# Redesigning a nanobody loop against a Vibrio quinol monooxygenase

The target is a putative quinol monooxygenase from Vibrio, and the chain used here may be only one domain of it. Quinol monooxygenases are enzymes that oxidize quinols to quinones. Everything below is computed: the structures are modelled, the verdicts reflect how favorably a model judges each interface, and nothing has been measured in a lab.

Target sequence: MSEKTLTCVAVFAAREGKAQQLKEILDNLVIHTRKEPGCLSYEVFTSTENNQRFLVNELYKSKADFEYHSNTPYLKALQRELPKLAEEADIRTY

The binder is a nanobody, a single antibody domain that binds mainly through three variable loops called CDRs.

Starting binder sequence: QVQLVESGGGLVQAEGSLRLSCLVSGDTSSNDEMGWYRQAPGKQREFVARIKNILNFKYADSVRGRFTISKDNSKKTLYLQMGSLQPEDTAVYYCRLDSRTTYWGQGTQVTVSS

Folding the sequences together gives this model.
Amino acid sequence: MSEKTLTCVAVFAAREGKAQQLKEILDNLVIHTRKEPGCLSYEVFTSTENNQRFLVNELYKSKADFEYHSNTPYLKALQRELPKLAEEADIRTY
Amino acid sequence: QVQLVESGGGLVQAEGSLRLSCLVSGDTSSNDEMGWYRQAPGKQREFVARIKNILNFKYADSVRGRFTISKDNSKKTLYLQMGSLQPEDTAVYYCRLDSRTTYWGQGTQVTVSS
């Protein structure tokens, strides 16, 4: 019985004029995601070289906990807004 | 085998719009990454946009705010909605699919007149 933690790194680049709105959505995700029993850490960073770029560093107890996160209503809400707010999204797990 | 067939190109006036389609046939996954590239005469083929899914996409700087890439998995079709077209957008546009190997379409000509 082997449970391996899962790291997720998401990078987003906001469309021109949309950085504040995108950040507000990401900040809301922080609040909800940190309440998940399987979330070990969840933190949003802004690039010092480009205030339109954000990185979200995420750690989960297991792949199953990440899959739980992926199906939450607040992540589905991000998916609806993301095409309107971002010109790039790149989500990778490790 | 996988085939990609582009359509929707043509002649349009500056500031106009076009919608390109790329129909995919053959054995592919809905999670395969797809994209659009373009090549103007005398220039190298350049990246325009790519998408794997609604959470993994990217646009080239030269087209941001003007172009939108999307997939319709039920129709096995990749789209590029092009708005605010300028003469500099004139090129042959190629559909690309990355599966076990890379597939390219034969291209569709977009010409933007001033």

Residues are numbered sequentially along each chain, not by an antibody scheme. In the starting model, the second loop, CDR2, lies against one edge of the target. That edge has a helix offering Gln79 and Leu82, then a strand running through Glu87, Glu88, Ala89 and Ile91. It is a mixed surface, with greasy patches beside acidic ones. Each trial below edits the parent sequence, meaning the best design so far, and an edit is carried forward only if the variant is predicted to bind better.

1. Lys58 sits in CDR2 of the binder, where it packs against the target's Glu88. Would you expect Lys58His to loosen this binder's hold on the target? Yes, the predicted hold loosens sharply, and the parent sequence stays as it was. The model does not settle on a reliable placement for the variant, so there are no new contacts to describe. A likely reason is charge: histidine is mostly neutral at normal pH, so it offers acidic Glu88 less than lysine does.

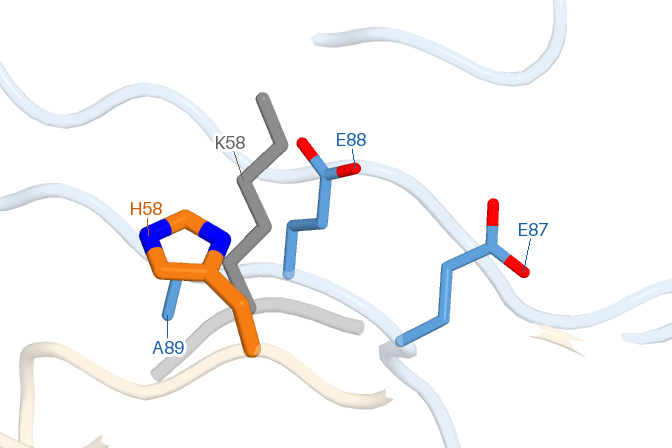
Lys58His, with the old side chain in gray, the new one in orange and the target's Glu87, Glu88 and Ala89 in blue. Here and below, any dashes link polar atoms that lie close in one sampled model; the discussion ignores those that don't recur across predictions.

2. Leu55, also in CDR2, packs on the target's Gln79 and Ile91, bridging helix and strand. Is binding to the target preserved in the Leu55Tyr variant? No, it is predicted to be reduced, and leucine stays. The modelled position of the tyrosine is too uncertain to read contacts from. Size is one plausible explanation, since tyrosine is much bulkier than the leucine that fits here.

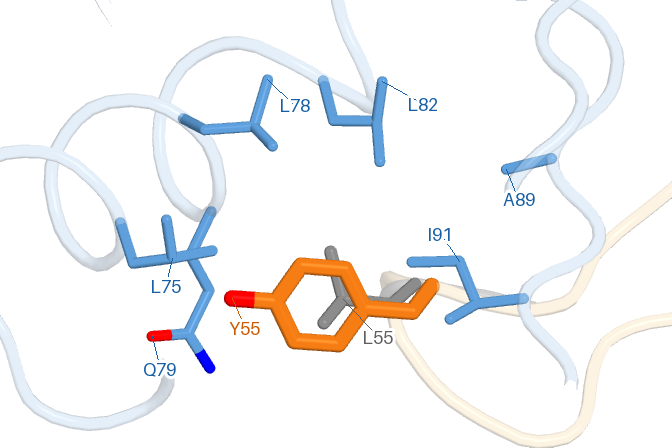
Leu55Tyr near the target's Leu75, Leu78, Gln79, Leu82, Ala89 and Ile91.

3. Phe57 has the broadest contact in the loop. It packs on the target's Leu82, Ala86, Glu87, Glu88 and Ala89, and its backbone hydrogen-bonds with the backbone of Ala89. Its neighbor Lys58 packs on Glu88. Should I prioritize Phe57Lys/Lys58His when choosing which binders to make? No, deprioritize it; predicted binding falls a long way, and neither edit is kept. No dependable arrangement emerges for the new side chains. Swapping a greasy ring for a charged chain probably costs packing around Leu82 and Ala86, though the pair cannot show how much each edit contributes.

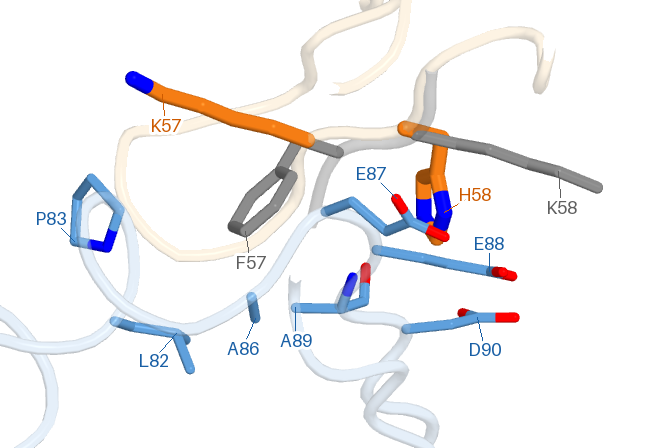
Phe57Lys/Lys58His laid onto the earlier design's pose, near the target's Leu82, Pro83, Ala86, Glu87, Glu88, Ala89 and Asp90.

4. Ile54 packs on the target's Gln79, and the side chain of Asn56 hydrogen-bonds to the backbone of Ile91. Would you expect Ile54Pro/Asn56Lys to loosen this binder's hold on the target? No, the model expects it to tighten, and by a large margin, so both edits join the parent sequence. Pro54 still packs on Gln79. Lys56 forms a salt bridge with Asp90, despite sitting near the like-charged Arg92, and the backbone of Leu55 gains hydrogen bonds with the backbones of Asp90 and Ile91. Lysine's positive charge suits Asp90, but the edits arrive together, so their shares cannot be separated.

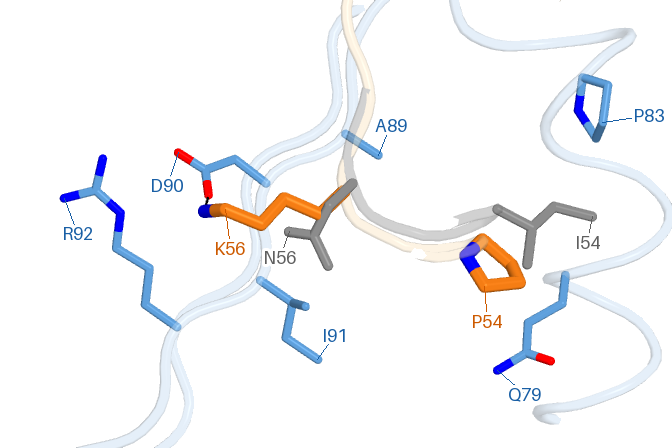
Ile54Pro/Asn56Lys near the target's Gln79, Pro83, Ala89, Asp90, Ile91 and Arg92.

5. Leu55 now combines its packing on Gln79 and Ile91 with backbone hydrogen bonds to Asp90 and Ile91, while Lys56 holds its salt bridge with Asp90. Is binding to the target preserved in the Leu55Asn/Lys56Trp variant? No, it is predicted to be much reduced, and the parent sequence is unchanged. The modelled interface is not trustworthy enough to list replacements for those contacts. The pair trades a greasy side chain for a polar one and a charged side chain for a neutral one, and either loss could matter.

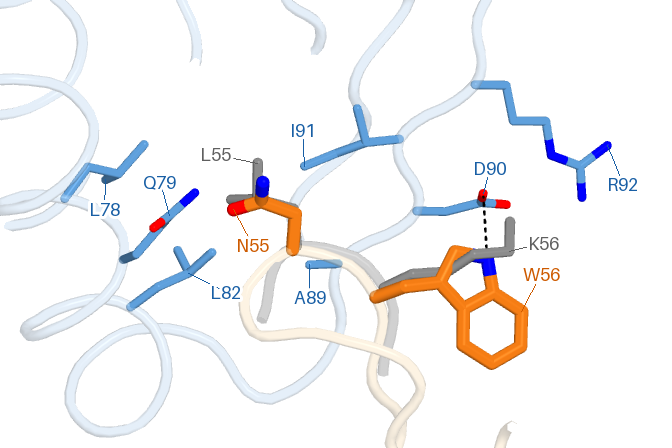
Leu55Asn/Lys56Trp near the target's Leu78, Gln79, Leu82, Ala89, Asp90, Ile91 and Arg92.

6. This pair touches the two greasy anchors of the loop: Leu55, against Gln79 and Ile91, and Phe57, against the stretch from Leu82 to Ala89. Should I prioritize Leu55Gln/Phe57Tyr when choosing which binders to make? No, deprioritize it; predicted binding drops steeply, and both original residues remain. Where the new side chains would settle is unclear. Both edits add polarity where the parent is greasy, which may be the problem, but the trial does not say which one does the damage.

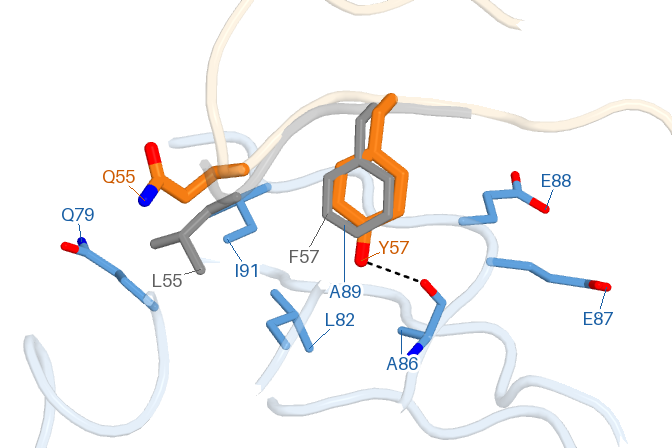
Leu55Gln/Phe57Tyr near the target's Gln79, Leu82, Ala86, Glu87, Glu88, Ala89 and Ile91.

7. Two lysines are replaced here: Lys56, in its salt bridge with Asp90, and Lys58, packed on Glu88. Would you expect Lys56Ala/Lys58Gln to loosen this binder's hold on the target? Yes, the computed hold loosens greatly, and both lysines stay. No firm contacts can be assigned to either new residue. The variant removes two positive charges facing an acidic strand, which is a reasonable explanation for the pair as a whole.

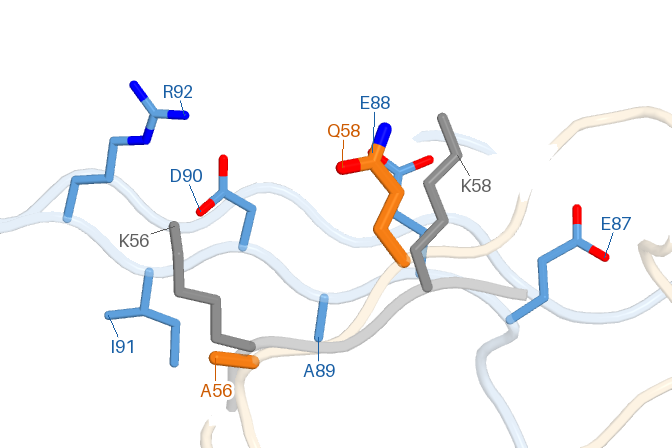
Lys56Ala/Lys58Gln near the target's Glu87, Glu88, Ala89, Asp90, Ile91 and Arg92.

8. Pro54 packs on the target's Gln79, and Phe57 keeps its wide contact from Leu82 to Ala89. Is binding to the target preserved in the Pro54Trp/Phe57Arg variant? No, the prediction is a severe reduction, and neither edit is adopted. The model offers no pose worth interpreting. Arginine brings charge to a spot where phenylalanine packs partly on greasy residues, but the bulky tryptophan changes at the same time, so the blame stays shared.

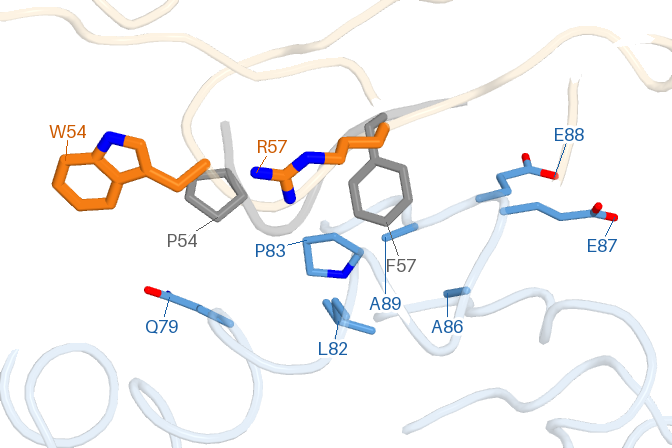
Pro54Trp/Phe57Arg laid onto the earlier design's pose, near the target's Gln79, Leu82, Pro83, Ala86, Glu87, Glu88 and Ala89.

9. Here Phe57 changes alone, putting its packing on Leu82, Ala86, Glu87, Glu88 and Ala89 at stake. Should I prioritize Phe57Ile when choosing which binders to make? No, deprioritize it; binding is expected to fall far below the parent sequence, which keeps its phenylalanine. The isoleucine has no well-defined place in the model. It is greasy too, so greasiness alone seems not to be enough; the flat aromatic ring probably matters.

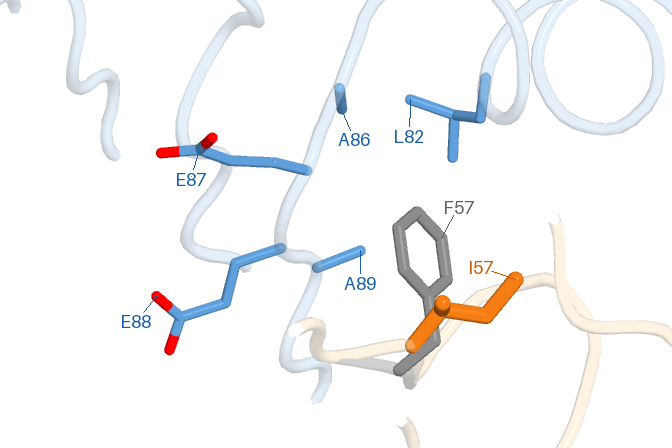
Phe57Ile laid onto the earlier design's pose, near the target's Leu82, Ala86, Glu87, Glu88 and Ala89.

10. Methionine is longer and more flexible than isoleucine, so it tests the same Phe57 contacts with a different shape. Would you expect Phe57Met to loosen this binder's hold on the target? Yes, the predicted loosening is again large, and Phe57 stays. As before, the variant yields no contacts that can be relied on. Methionine has greasy reach but no ring, which fits the inference that aromaticity counts here.

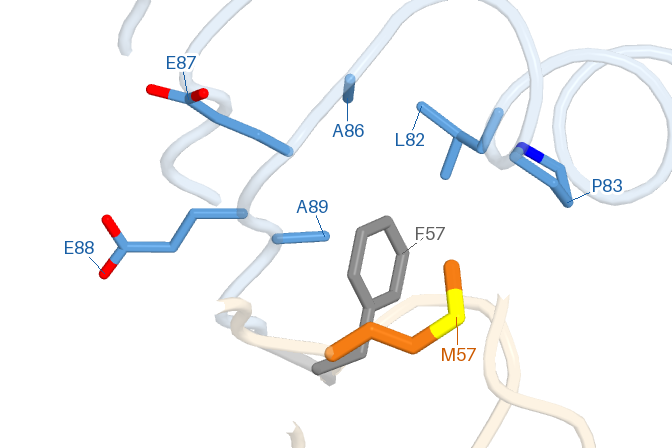
Phe57Met laid onto the earlier design's pose, near the target's Leu82, Pro83, Ala86, Glu87, Glu88 and Ala89.

11. Pro54 packs on Gln79, and Leu55 adds its packing on Gln79 and Ile91 to backbone hydrogen bonds with Asp90 and Ile91. Is binding to the target preserved in the Pro54Lys/Leu55Pro variant? No, it is predicted to be heavily reduced, and the parent sequence stands. The modelled loop is too uncertain for a contact list. Proline has no backbone hydrogen to donate, so it could weaken the bonding at position 55, but the two edits cannot be told apart.

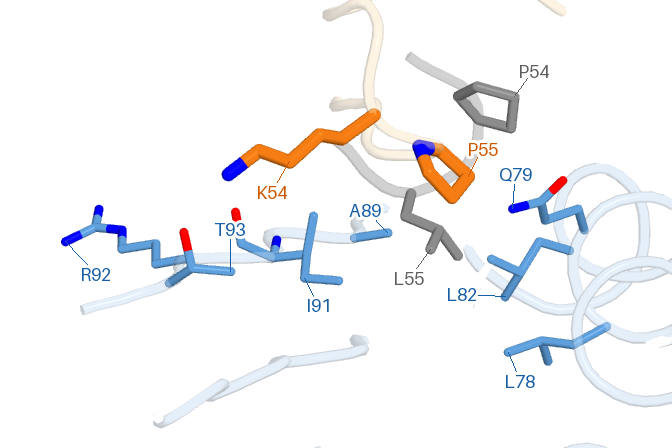
Pro54Lys/Leu55Pro laid onto the earlier design's pose, near the target's Leu78, Gln79, Leu82, Ala89, Ile91, Arg92 and Thr93.

12. Lys56 has its salt bridge with Asp90, while Thr101, in the third loop, CDR3, has no steady contact with the target. Should I prioritize Lys56Thr/Thr101Gly when choosing which binders to make? No particular reason; predicted binding is about the same, and the parent sequence is kept. The side chain of Thr56 hydrogen-bonds to the backbone of Ile91, while Leu55 loses its own backbone bond there. Gly101 still has no steady contact. The gains and losses may roughly cancel.

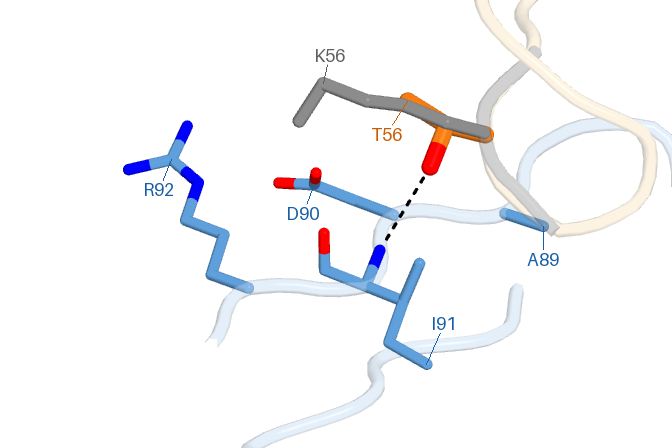
Lys56Thr from the paired trial, near the target's Ala89, Asp90, Ile91 and Arg92.

13. Tyr59, at the end of CDR2, packs on the target's Glu87 and shares a backbone-to-backbone hydrogen bond with it. Would you expect Tyr59Lys to loosen this binder's hold on the target? No, the hold is predicted to tighten, and Lys59 enters the parent sequence. It keeps both contacts and adds a salt bridge with Glu87. Nearby, the binder's Arg64 gains a salt bridge with Glu88, and the backbone of Gly65 hydrogen-bonds to Glu87. A positive side chain is a natural partner for an acidic one, which probably helps.

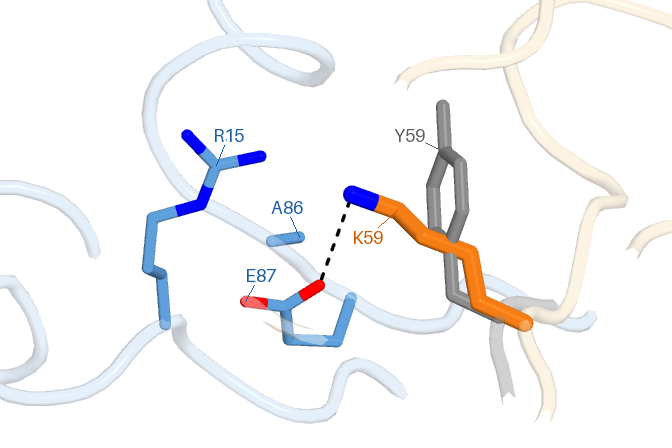
Tyr59Lys near the target's Arg15, Ala86 and Glu87.

14. Lys56 now pairs its salt bridge to Asp90 with a side-chain hydrogen bond to the backbone of Ile91, still close to Arg92. Is binding to the target preserved in the Lys56Glu variant? No, it is predicted to be reduced, so lysine stays. Glu56 packs on Ile91, and Leu55 picks up packing on Leu78 but loses its backbone bond with Ile91. Reversing the charge beside Asp90 swaps attraction for likely repulsion.

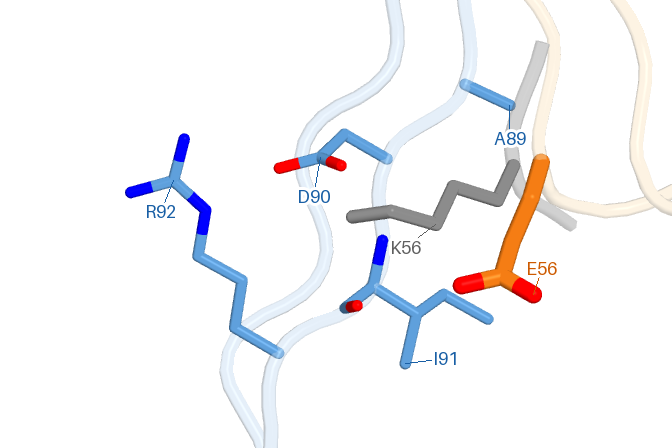
Lys56Glu near the target's Ala89, Asp90, Ile91 and Arg92.

15. Threonine returns at position 56, this time alone and with Lys59 in the background. Lys56 again stands to lose its salt bridge with Asp90 and its bond to Ile91. Should I prioritize Lys56Thr when choosing which binders to make? No, deprioritize it; predicted binding falls, and Lys56 remains. Thr56 only grazes Ala89, Asp90 and Ile91, and Leu55 loses its backbone bond with Ile91. Threonine is shorter and uncharged, which may explain the loss, though the contacts do not reveal why the earlier pairing with Thr101Gly came out level.

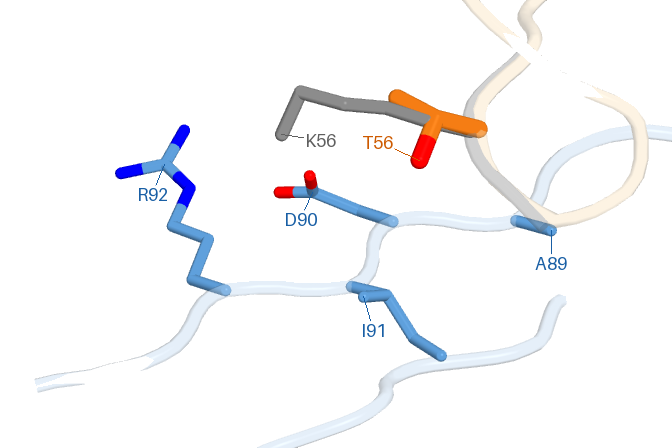
Lys56Thr as a single edit, near the target's Ala89, Asp90, Ile91 and Arg92.

16. Lys59 has a salt bridge, packing and a backbone hydrogen bond, all with Glu87. Would you expect Lys59Asn to loosen this binder's hold on the target? No, the model predicts a tighter hold, and Asn59 replaces Lys59 in the parent sequence. Asn59 keeps the backbone bond and adds a hydrogen bond to Glu87. Arg64 loses its salt bridge with Glu88, but the backbone of Phe67 and the side chain of Thr68 now hydrogen-bond to the target's Arg15. Asparagine is compact and polar, so it can satisfy Glu87 without a charge; the new framework contacts may also contribute.

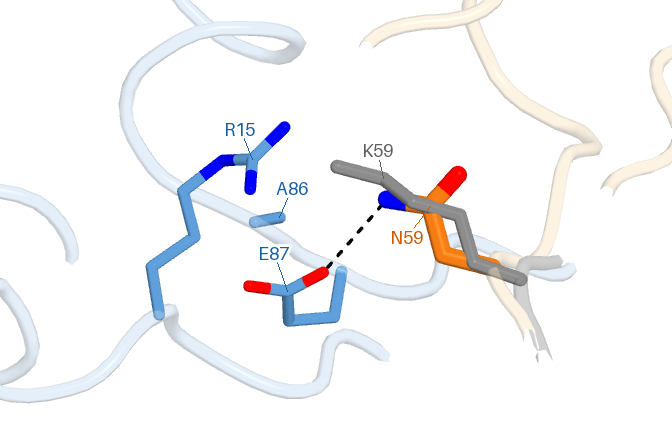
Lys59Asn near the target's Arg15, Ala86 and Glu87.

The best design overall is therefore the starting nanobody with Ile54Pro/Asn56Lys/Tyr59Asn, predicted to bind far better than the start.

Final binder sequence: QVQLVESGGGLVQAEGSLRLSCLVSGDTSSNDEMGWYRQAPGKQREFVARIKNPLKFKNADSVRGRFTISKDNSKKTLYLQMGSLQPEDTAVYYCRLDSRTTYWGQGTQVTVSS

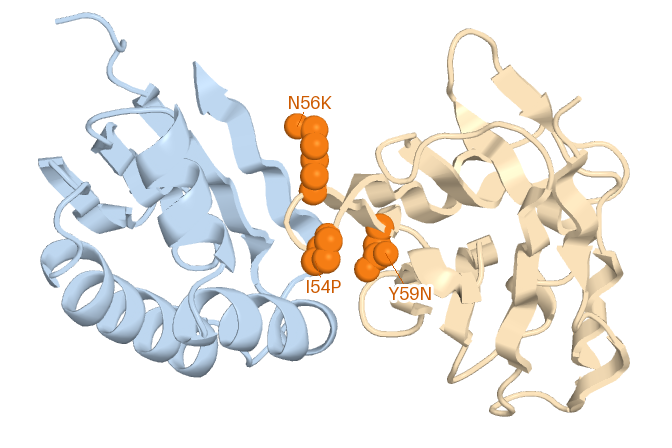
The whole final complex, with the target in pale blue, the binder in pale orange and the side chains that differ from the start as orange spheres.

What does this target want from a binder? The predictions favor a CDR2 that alternates greasy and polar side chains along the strand from Glu87 to Arg92. Position 57 looks like the main anchor, and it favors phenylalanine: isoleucine and methionine each fail alone in the model, while lysine, arginine and tyrosine fail only in pairs, so their case is less certain. Position 55 favors leucine, which reaches Gln79, Ile91 and, in the final model, Leu75. Tyrosine is predicted to be worse there, and asparagine, glutamine and proline are doubtful because each was tested with a second edit.

Positions 56 and 58 favor lysine, facing Asp90 and Glu88. At 56, avoid glutamate; threonine looks weaker alone, though it came out level in one pairing. At 58, avoid histidine, and treat glutamine with caution. Position 59 favors a polar partner for Glu87, with asparagine predicted ahead of lysine and lysine ahead of tyrosine. Proline at 54 belongs to the best design, but it arrived with Lys56, so its own value is unproven. Finally, the framework residues Arg64, Gly65, Phe67 and Thr68 are worth preserving, since they extend the modelled contact to Glu87 and Arg15.